# Minibinder variants against an MmcQ/YjbR family protein

The starting design is a helical, 66-residue minibinder that sits against loops and strands of its target, an MmcQ/YjbR family DNA-binding protein from Micrococcales.

Target sequence: MTARKARLADLAEIALALPEVEEGTSWGRPAYVVRKKSFLHFREPRPDAIDPDTGERMQDVILLSVADQNDKDALVASDGPWFTTPHFDGYNAILVRERDLGKLTRRELEEVITDAWAAKAPRRLVEKFFDEA

Starting design: RVTRRSGRALLRFARSPRVRRRLERKYGPNIMDNDEELVEEGSYDLFRDEFRDHAPDIFAEYERRQ

Predicted complex (target, then binder):
């Protein structure tokens, strides 16, 4: 089955469809939260996230929570556009650029966003969601 | 390296009414909810670095009190 490529608008659609997700902020930038815990947020440019083509700080970095370091390592090792930086060493988060979302199918993006939500949501809410799927 | 004790001290400083009002005025409400979780998870170095990078003037006040 040929799956449609992801686009930026899919982030909001997928995130807001998950139980008890609201729009929020993290340090003044947009975020999606469940019970006050951010699982997807837009990052400020940082000195350790440099665009290799321009030499400038990336302006379009998205952070997603992951459940643990094994999940992070698997995403980094995949053929997908997932990466990390020294700033996030040891932290359960994975990065992707807005411009690279089209390297994912919508289904692939939905799976990672759903797992990010599940990493931050209360266990009861997570169990209910997956039991009803 | 930030220890549990020093990470919790920084969180307590950030939660003080005066500091919290300054942070919320600049960055909006609920700004620290995500970063407070970093302390709960033991990610003290990341919490300190996020705070310092976003609010260096307020972080400098914390450091002077140490």
């Amino acid at each position: 089955m040929t799956a449609r490529k992801a686009r930026l608008a899919d982030l909001a659609e997928i995130a807001l469809a998950l139980p008890e997700v609201e729009e929020g902020t993290s340090w003044g930038r947009p975020a999606y939260v469940v019970r006050k815990k951010s699982f997807l947020h837009f990052r400020e440019p940082r000195p350790d996230a440099i665009d290799p083509d321009t030499g400038e700080r990336m302006q379009d970095v998205i952070l997603l929570s992951v459940a643990d370091q094994n999940d992070k390592d698997a995403l980094v090792a995949s053929d997908g556009p997932w990466f990390t930086t020294p700033h996030f060493d040891g932290y359960n988060a994975i990065l992707v650029r807005e411009r690279d979302l089209g390297k994912l199918t919508r289904r692939e993006l939905e799976e990672v966003i759903t797992d990010a939500w599940a990493a931050k949501a209360p266990r009861r809410l997570v169990e209910k969601f997956f039991d009803e799927a | 390296r930030v220890t549990r004790r020093s990470g919790r001290a920084l969180l307590r400083f950030a939660r003080s009414p005066r500091v919290r009002r300054r942070l919320e005025r600049k960055y909006g409400p609920n700004i620290m909810d995500n970063d407070e979780e970093l302390v709960e998870e033991g990610s003290y170095d990341l919490f300190r670095d996020e705070f310092r990078d976003h609010a260096p003037d307020i972080f400098a006040e914390y450091e002077r009190r140490q």

Binder helices 2, 3 and 4 surround target Trp27. Binder Leu38 and Leu46 rest on target Tyr91, while acidic binder side chains pair with target Lys37, Lys120, Arg43 and Arg46. All structures and binding effects here come from computation, not measurement. Each variant is built on the working design, meaning the best so far.

## Around target Trp27 and Lys120

With Asp33Asn, Glu41Ser and His54Pro, predicted binding comes out far weaker than for the starting design. Originally, binder Asp33 touches target Lys36, Glu41 pairs with target Lys120, and His54 lies against target Trp27 while hydrogen bonding to target Glu44. The variant has no reliable placement. Proline may disrupt helix 4, though its effect is not isolated.

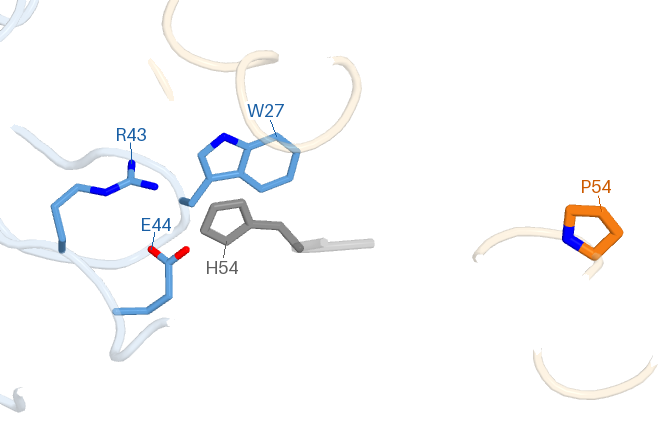
His54Pro is overlaid on the earlier pose near target Trp27, Arg43 and Glu44, with the old side chain gray, the new one orange and target residues blue. These views use one predicted model apiece and draw its polar contacts as dashes; the text counts only contacts that most of the models share.

With Ile31Ala and His54Gln, the binder is predicted to grip the target far worse. Both original side chains touch target Trp27, and no dependable pose emerges without them. Poorer cover for that ring is a plausible cause.

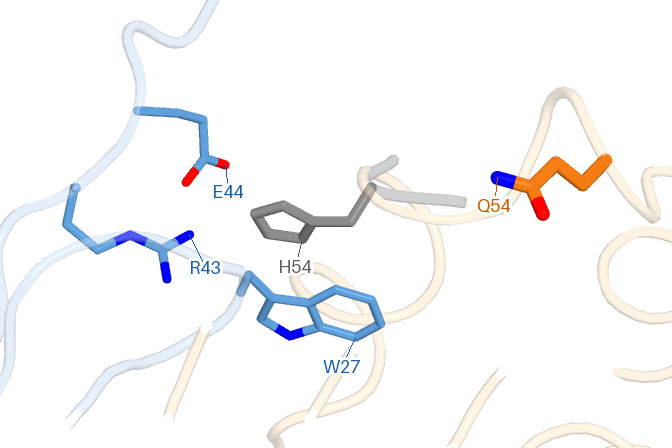
His54Gln is overlaid on the earlier pose beside target Trp27, Arg43 and Glu44.

The Glu41Ser and Ala60Glu design is expected to perform on par with the starting design, which stays in place. Binder Ser41 gives up the salt bridge to target Lys120, and position 60 has no lasting target contact either way. That bridge appears dispensable here.

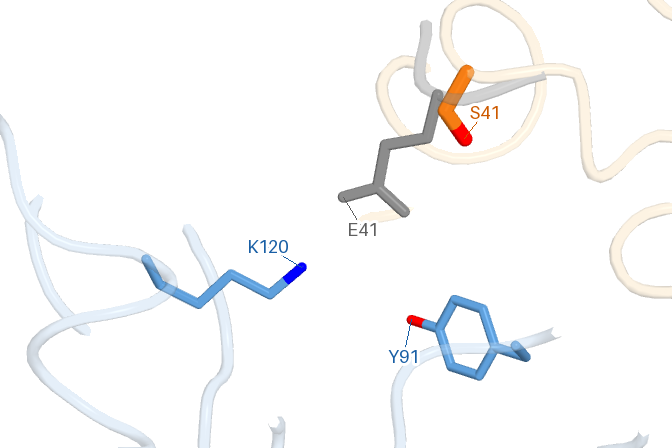
Glu41Ser is shown with target Tyr91 and Lys120.

With Tyr27Asn, computed binding comes out far weaker. Binder Tyr27, in helix 2, leans on target Trp27, and the variant cannot be placed with confidence. A small amide probably cannot replace the broad face of an aromatic ring.

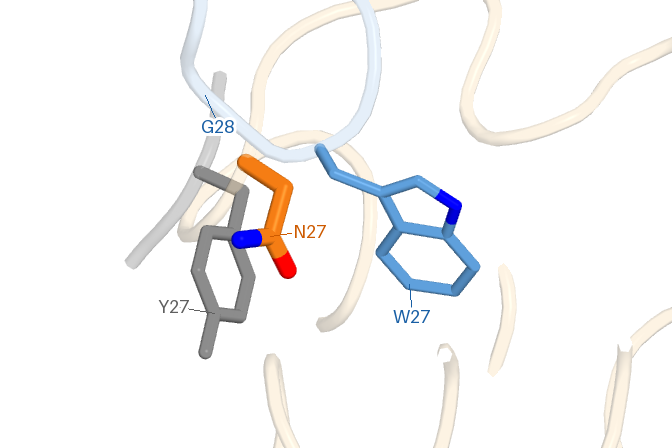
Binder Tyr27Asn is shown with target Trp27 and Gly28.

With His54Trp, the modelled grip is far worse. Histidine fits against target Trp27 and Glu44, whereas tryptophan yields no trustworthy pose, perhaps because it is too bulky. The starting design remains the working design.

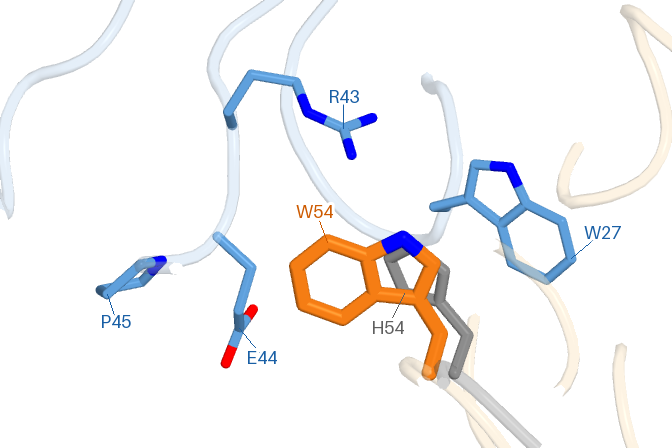
His54Trp appears among target Trp27, Arg43, Glu44 and Pro45.

The Asp35Ile variant is predicted to perform far better and becomes the working design. In helix 3, Asp35 both touches and hydrogen bonds to target Trp27; isoleucine keeps only the packing. A hydrocarbon likely suits this site because burying a carboxylate means stripping away its water. Binder Asn34 also gains contacts with target Ser26 and the Trp27 backbone, binder Glu41 pairs with target Lys37, and binder Met32 leaves the ring.

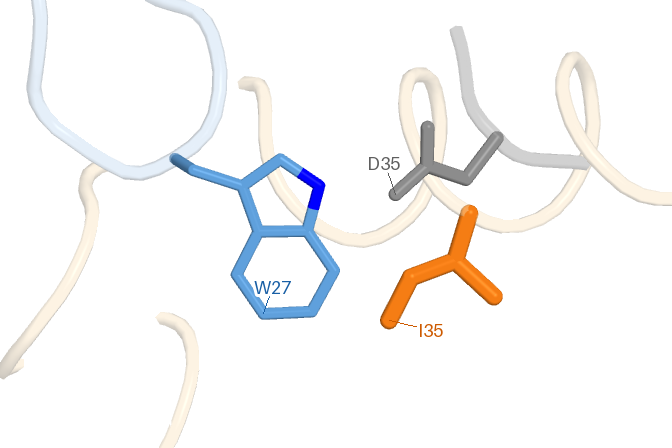
Asp35Ile is shown beside target Trp27.

## The Tyr91 patch and its polar neighbours

With Gly42Val and Leu46Lys, predicted binding comes out far weaker than for the working design. In a binder loop, Val42 rests on target Tyr91, which glycine only grazes. In helix 4, Leu46 spans target His87, Phe88 and Tyr91, but lysine keeps only Tyr91. A charged chain may suit this aromatic patch poorly, although either mutation could contribute.

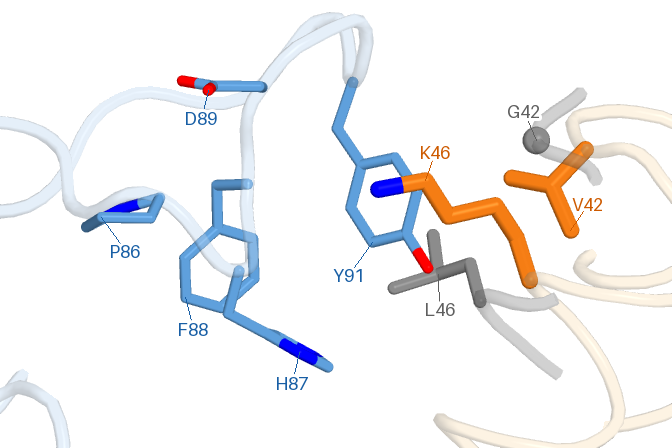
Leu46Lys and Gly42Val are shown with target His87, Phe88 and Tyr91.

With Leu46Gly alone, the binder is expected to grip far worse. A backbone hydrogen bond to target Tyr91 replaces all of leucine's packing. The bare patch probably explains the drop, and glycine may also loosen the helix.

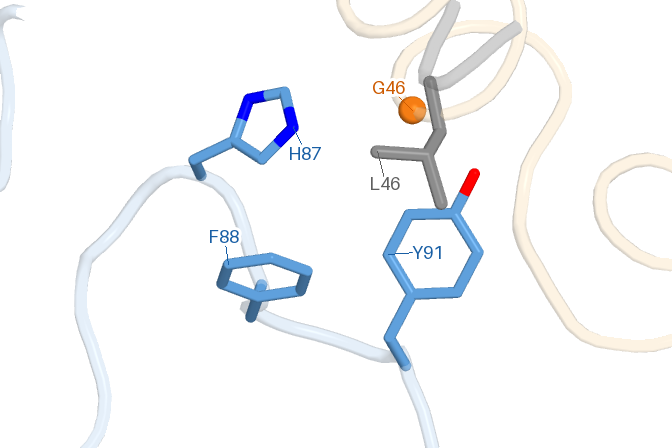
Leu46Gly appears with target His87, Phe88 and Tyr91.

The Glu37Asp, Asp49Asn and His54Asn variant is computed to perform on par with the working design and is not kept. Binder Asp37 retains the salt bridge to target Lys120, trading contacts with target Lys37 and Ser38 for a hydrogen bond to Tyr91. Binder position 49 stays peripheral, and Asn54 still touches target Trp27 but leaves Glu44. Histidine thus seems replaceable at 54.

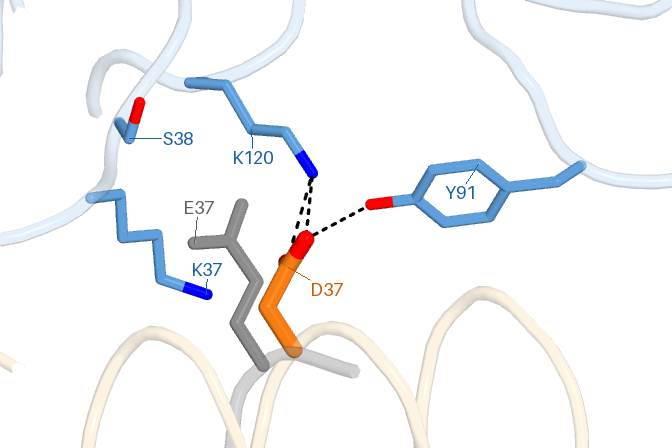
Glu37Asp is shown with target Lys37, Ser38, Tyr91 and Lys120.

## The rim of the Trp27 loop

With Ile31Asp and Ala55Trp, modelled binding comes out weaker. Binder Asp31 keeps isoleucine's contact with target Trp27, reaches Ser26, and hydrogen bonds to the target backbone at Trp27 and Gly28. Binder Trp55, in a loop, presses on the ring that alanine only brushes, while binder Tyr27 loses hold of it. The added contacts may not repay that loss and the cost of burying a charge.

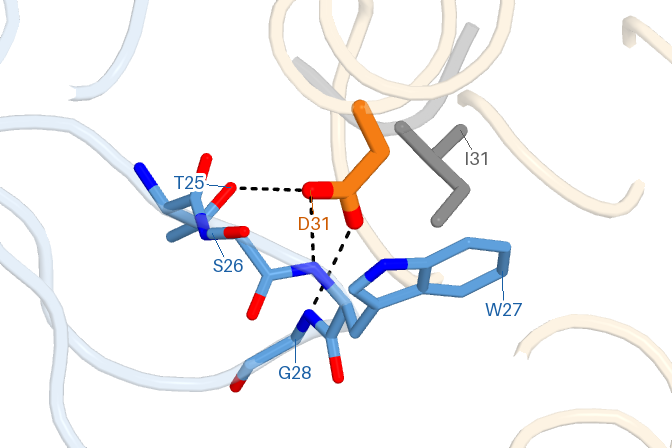
Ile31Asp is shown with target Thr25, Ser26, Trp27 and Gly28.

With Asp33Tyr, Glu50Asp and Phe51Thr, the predicted grip is far worse. Binder Tyr33 still touches target Lys36. Binder Asp50 holds target Arg43 and His87 but loses Arg46 and lies near the like-charged Glu44. Binder Thr51 hardly reaches target Trp27, which phenylalanine covers. Lost packing and poorer charge pairing could both matter.

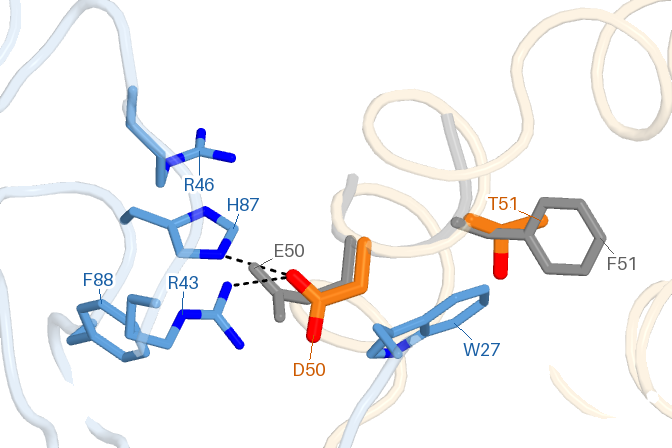
Glu50Asp and Phe51Thr appear with target Trp27, Arg43, Arg46 and His87.

The Tyr27Phe and Asn30Asp design is predicted to perform better, and both mutations join Ile35 in the working design. Binder Phe27 stays on target Trp27 and packs against Gly28, giving up backbone hydrogen bonds to target Thr25 and Gly28. Binder Asp30 bonds to target Thr25 as asparagine does, and binder Glu50 now touches target Trp27. Snugger packing or a stronger hydrogen bond acceptor may help, but the two are not separated.

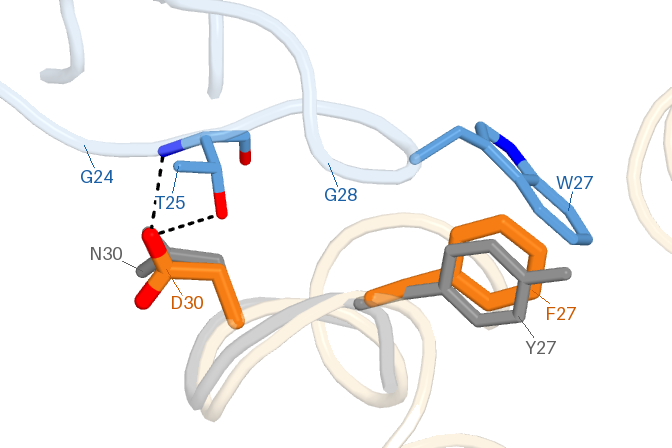
Tyr27Phe and Asn30Asp are shown with target Gly24, Thr25, Trp27 and Gly28.

## Along binder helices 3 and 4

With Leu46Arg, computed binding comes out far weaker. The arginine touches target Tyr91 and hydrogen bonds to the His87 backbone, but loses leucine's packing against His87 and Phe88. As with lysine and glycine, the patch seems to miss its nonpolar cover.

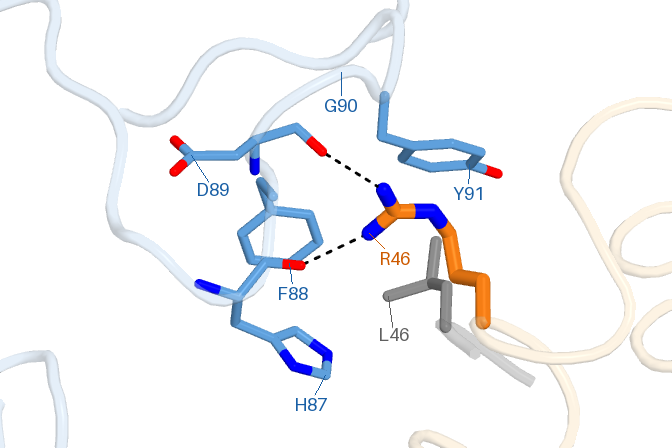
Binder Leu46Arg is shown with target His87, Phe88 and Tyr91.

With Arg52Gln, the binder is expected to grip about the same, and the mutation is not kept. Neither side chain at this helix 4 position makes a persistent target contact.

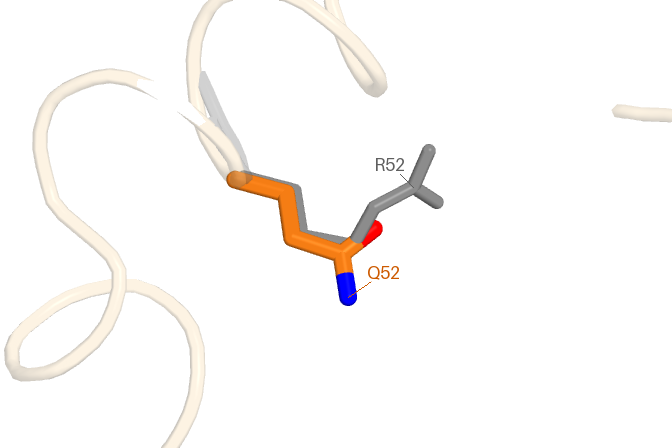
Arg52Gln is shown with no target residue near enough to draw.

The Glu37Tyr and Phe51Leu variant is predicted to perform worse than the working design. Binder Tyr37 stays against target Lys37 but loses the Lys120 salt bridge and the hydrogen bond to the Ser38 backbone. Binder Leu51 still meets target Trp27, though with a smaller side chain. Either change could be responsible.

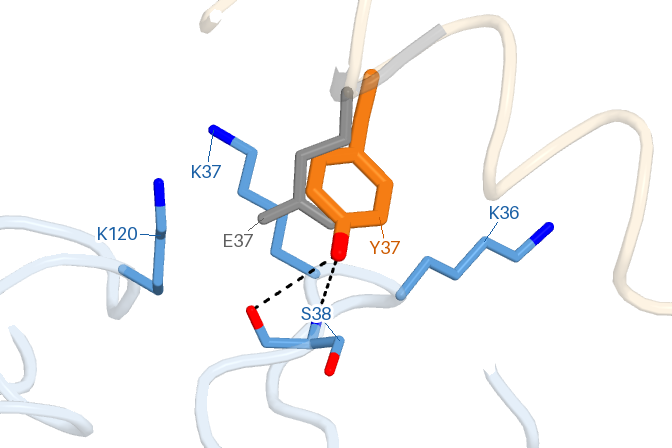
Glu37Tyr appears with target Lys36, Lys37, Ser38 and Lys120.

With Ser6Glu, Asp33Asn and His54Leu, predicted binding comes out stronger, and all three are kept. Binder position 6, in helix 1, stays out of steady contact, and Asn33 still touches target Lys36. Binder Leu54 meets target Trp27 and Glu44 as histidine does. Elsewhere, binder Ser43 reaches target Tyr91, and binder Glu41 loses its bridge to target Lys37. Leucine may suit the tryptophan better, but the contacts do not clearly explain the gain.

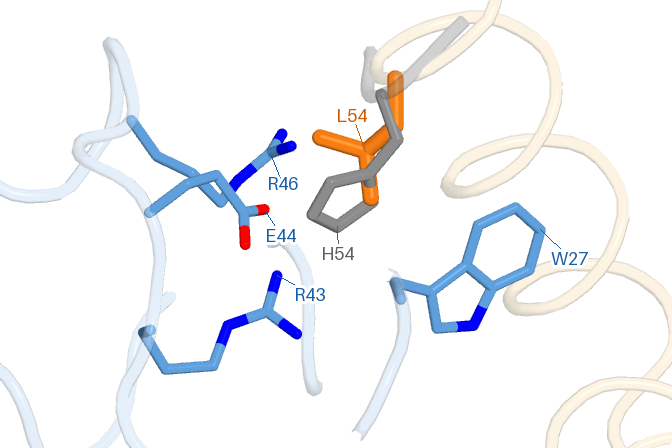
His54Leu is shown with target Trp27, Arg43, Glu44 and Arg46.

## The whole interface

The best design overall carries Ser6Glu, Tyr27Phe, Asn30Asp, Asp33Asn, Asp35Ile and His54Leu. It is predicted to bind far better than the start, with a confidently modelled interface.

Final design: RVTRREGRALLRFARSPRVRRRLERKFGPDIMNNIEELVEEGSYDLFRDEFRDLAPDIFAEYERRQ

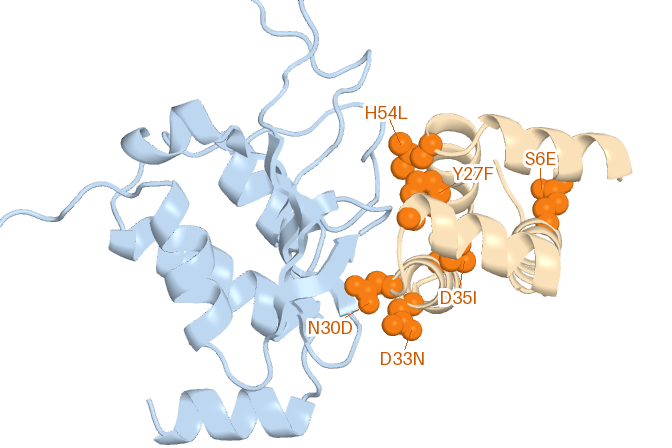
The final complex is shown with the target pale blue, the binder pale orange and side chains that differ from the start as orange spheres.

The predictions favor a nonpolar enclosure for target Trp27, formed by aromatic rings at binder positions 27 and 51 and aliphatic side chains at 31, 35 and 54. Among the retained mutations, only Asp35Ile shows its benefit in isolation. They also favor leucine at binder position 46, across target His87, Phe88 and Tyr91.

Around these patches, the favored design pairs binder Asp30 and Asn34 with target Thr25, and binder Glu37, Glu50 and Asp53 with target Lys120, Arg43 and Arg46, respectively. Binder positions 41, 49, 52 and 60 look tolerant of the changes tried.

In the binder, the predictions disfavor asparagine at 27, aspartate at 35, glycine or a positive charge at 46, and tryptophan at 54. Less certainly, since they appear only alongside other mutations, proline at 54 and smaller or polar side chains at 31 and 51 are also disfavored.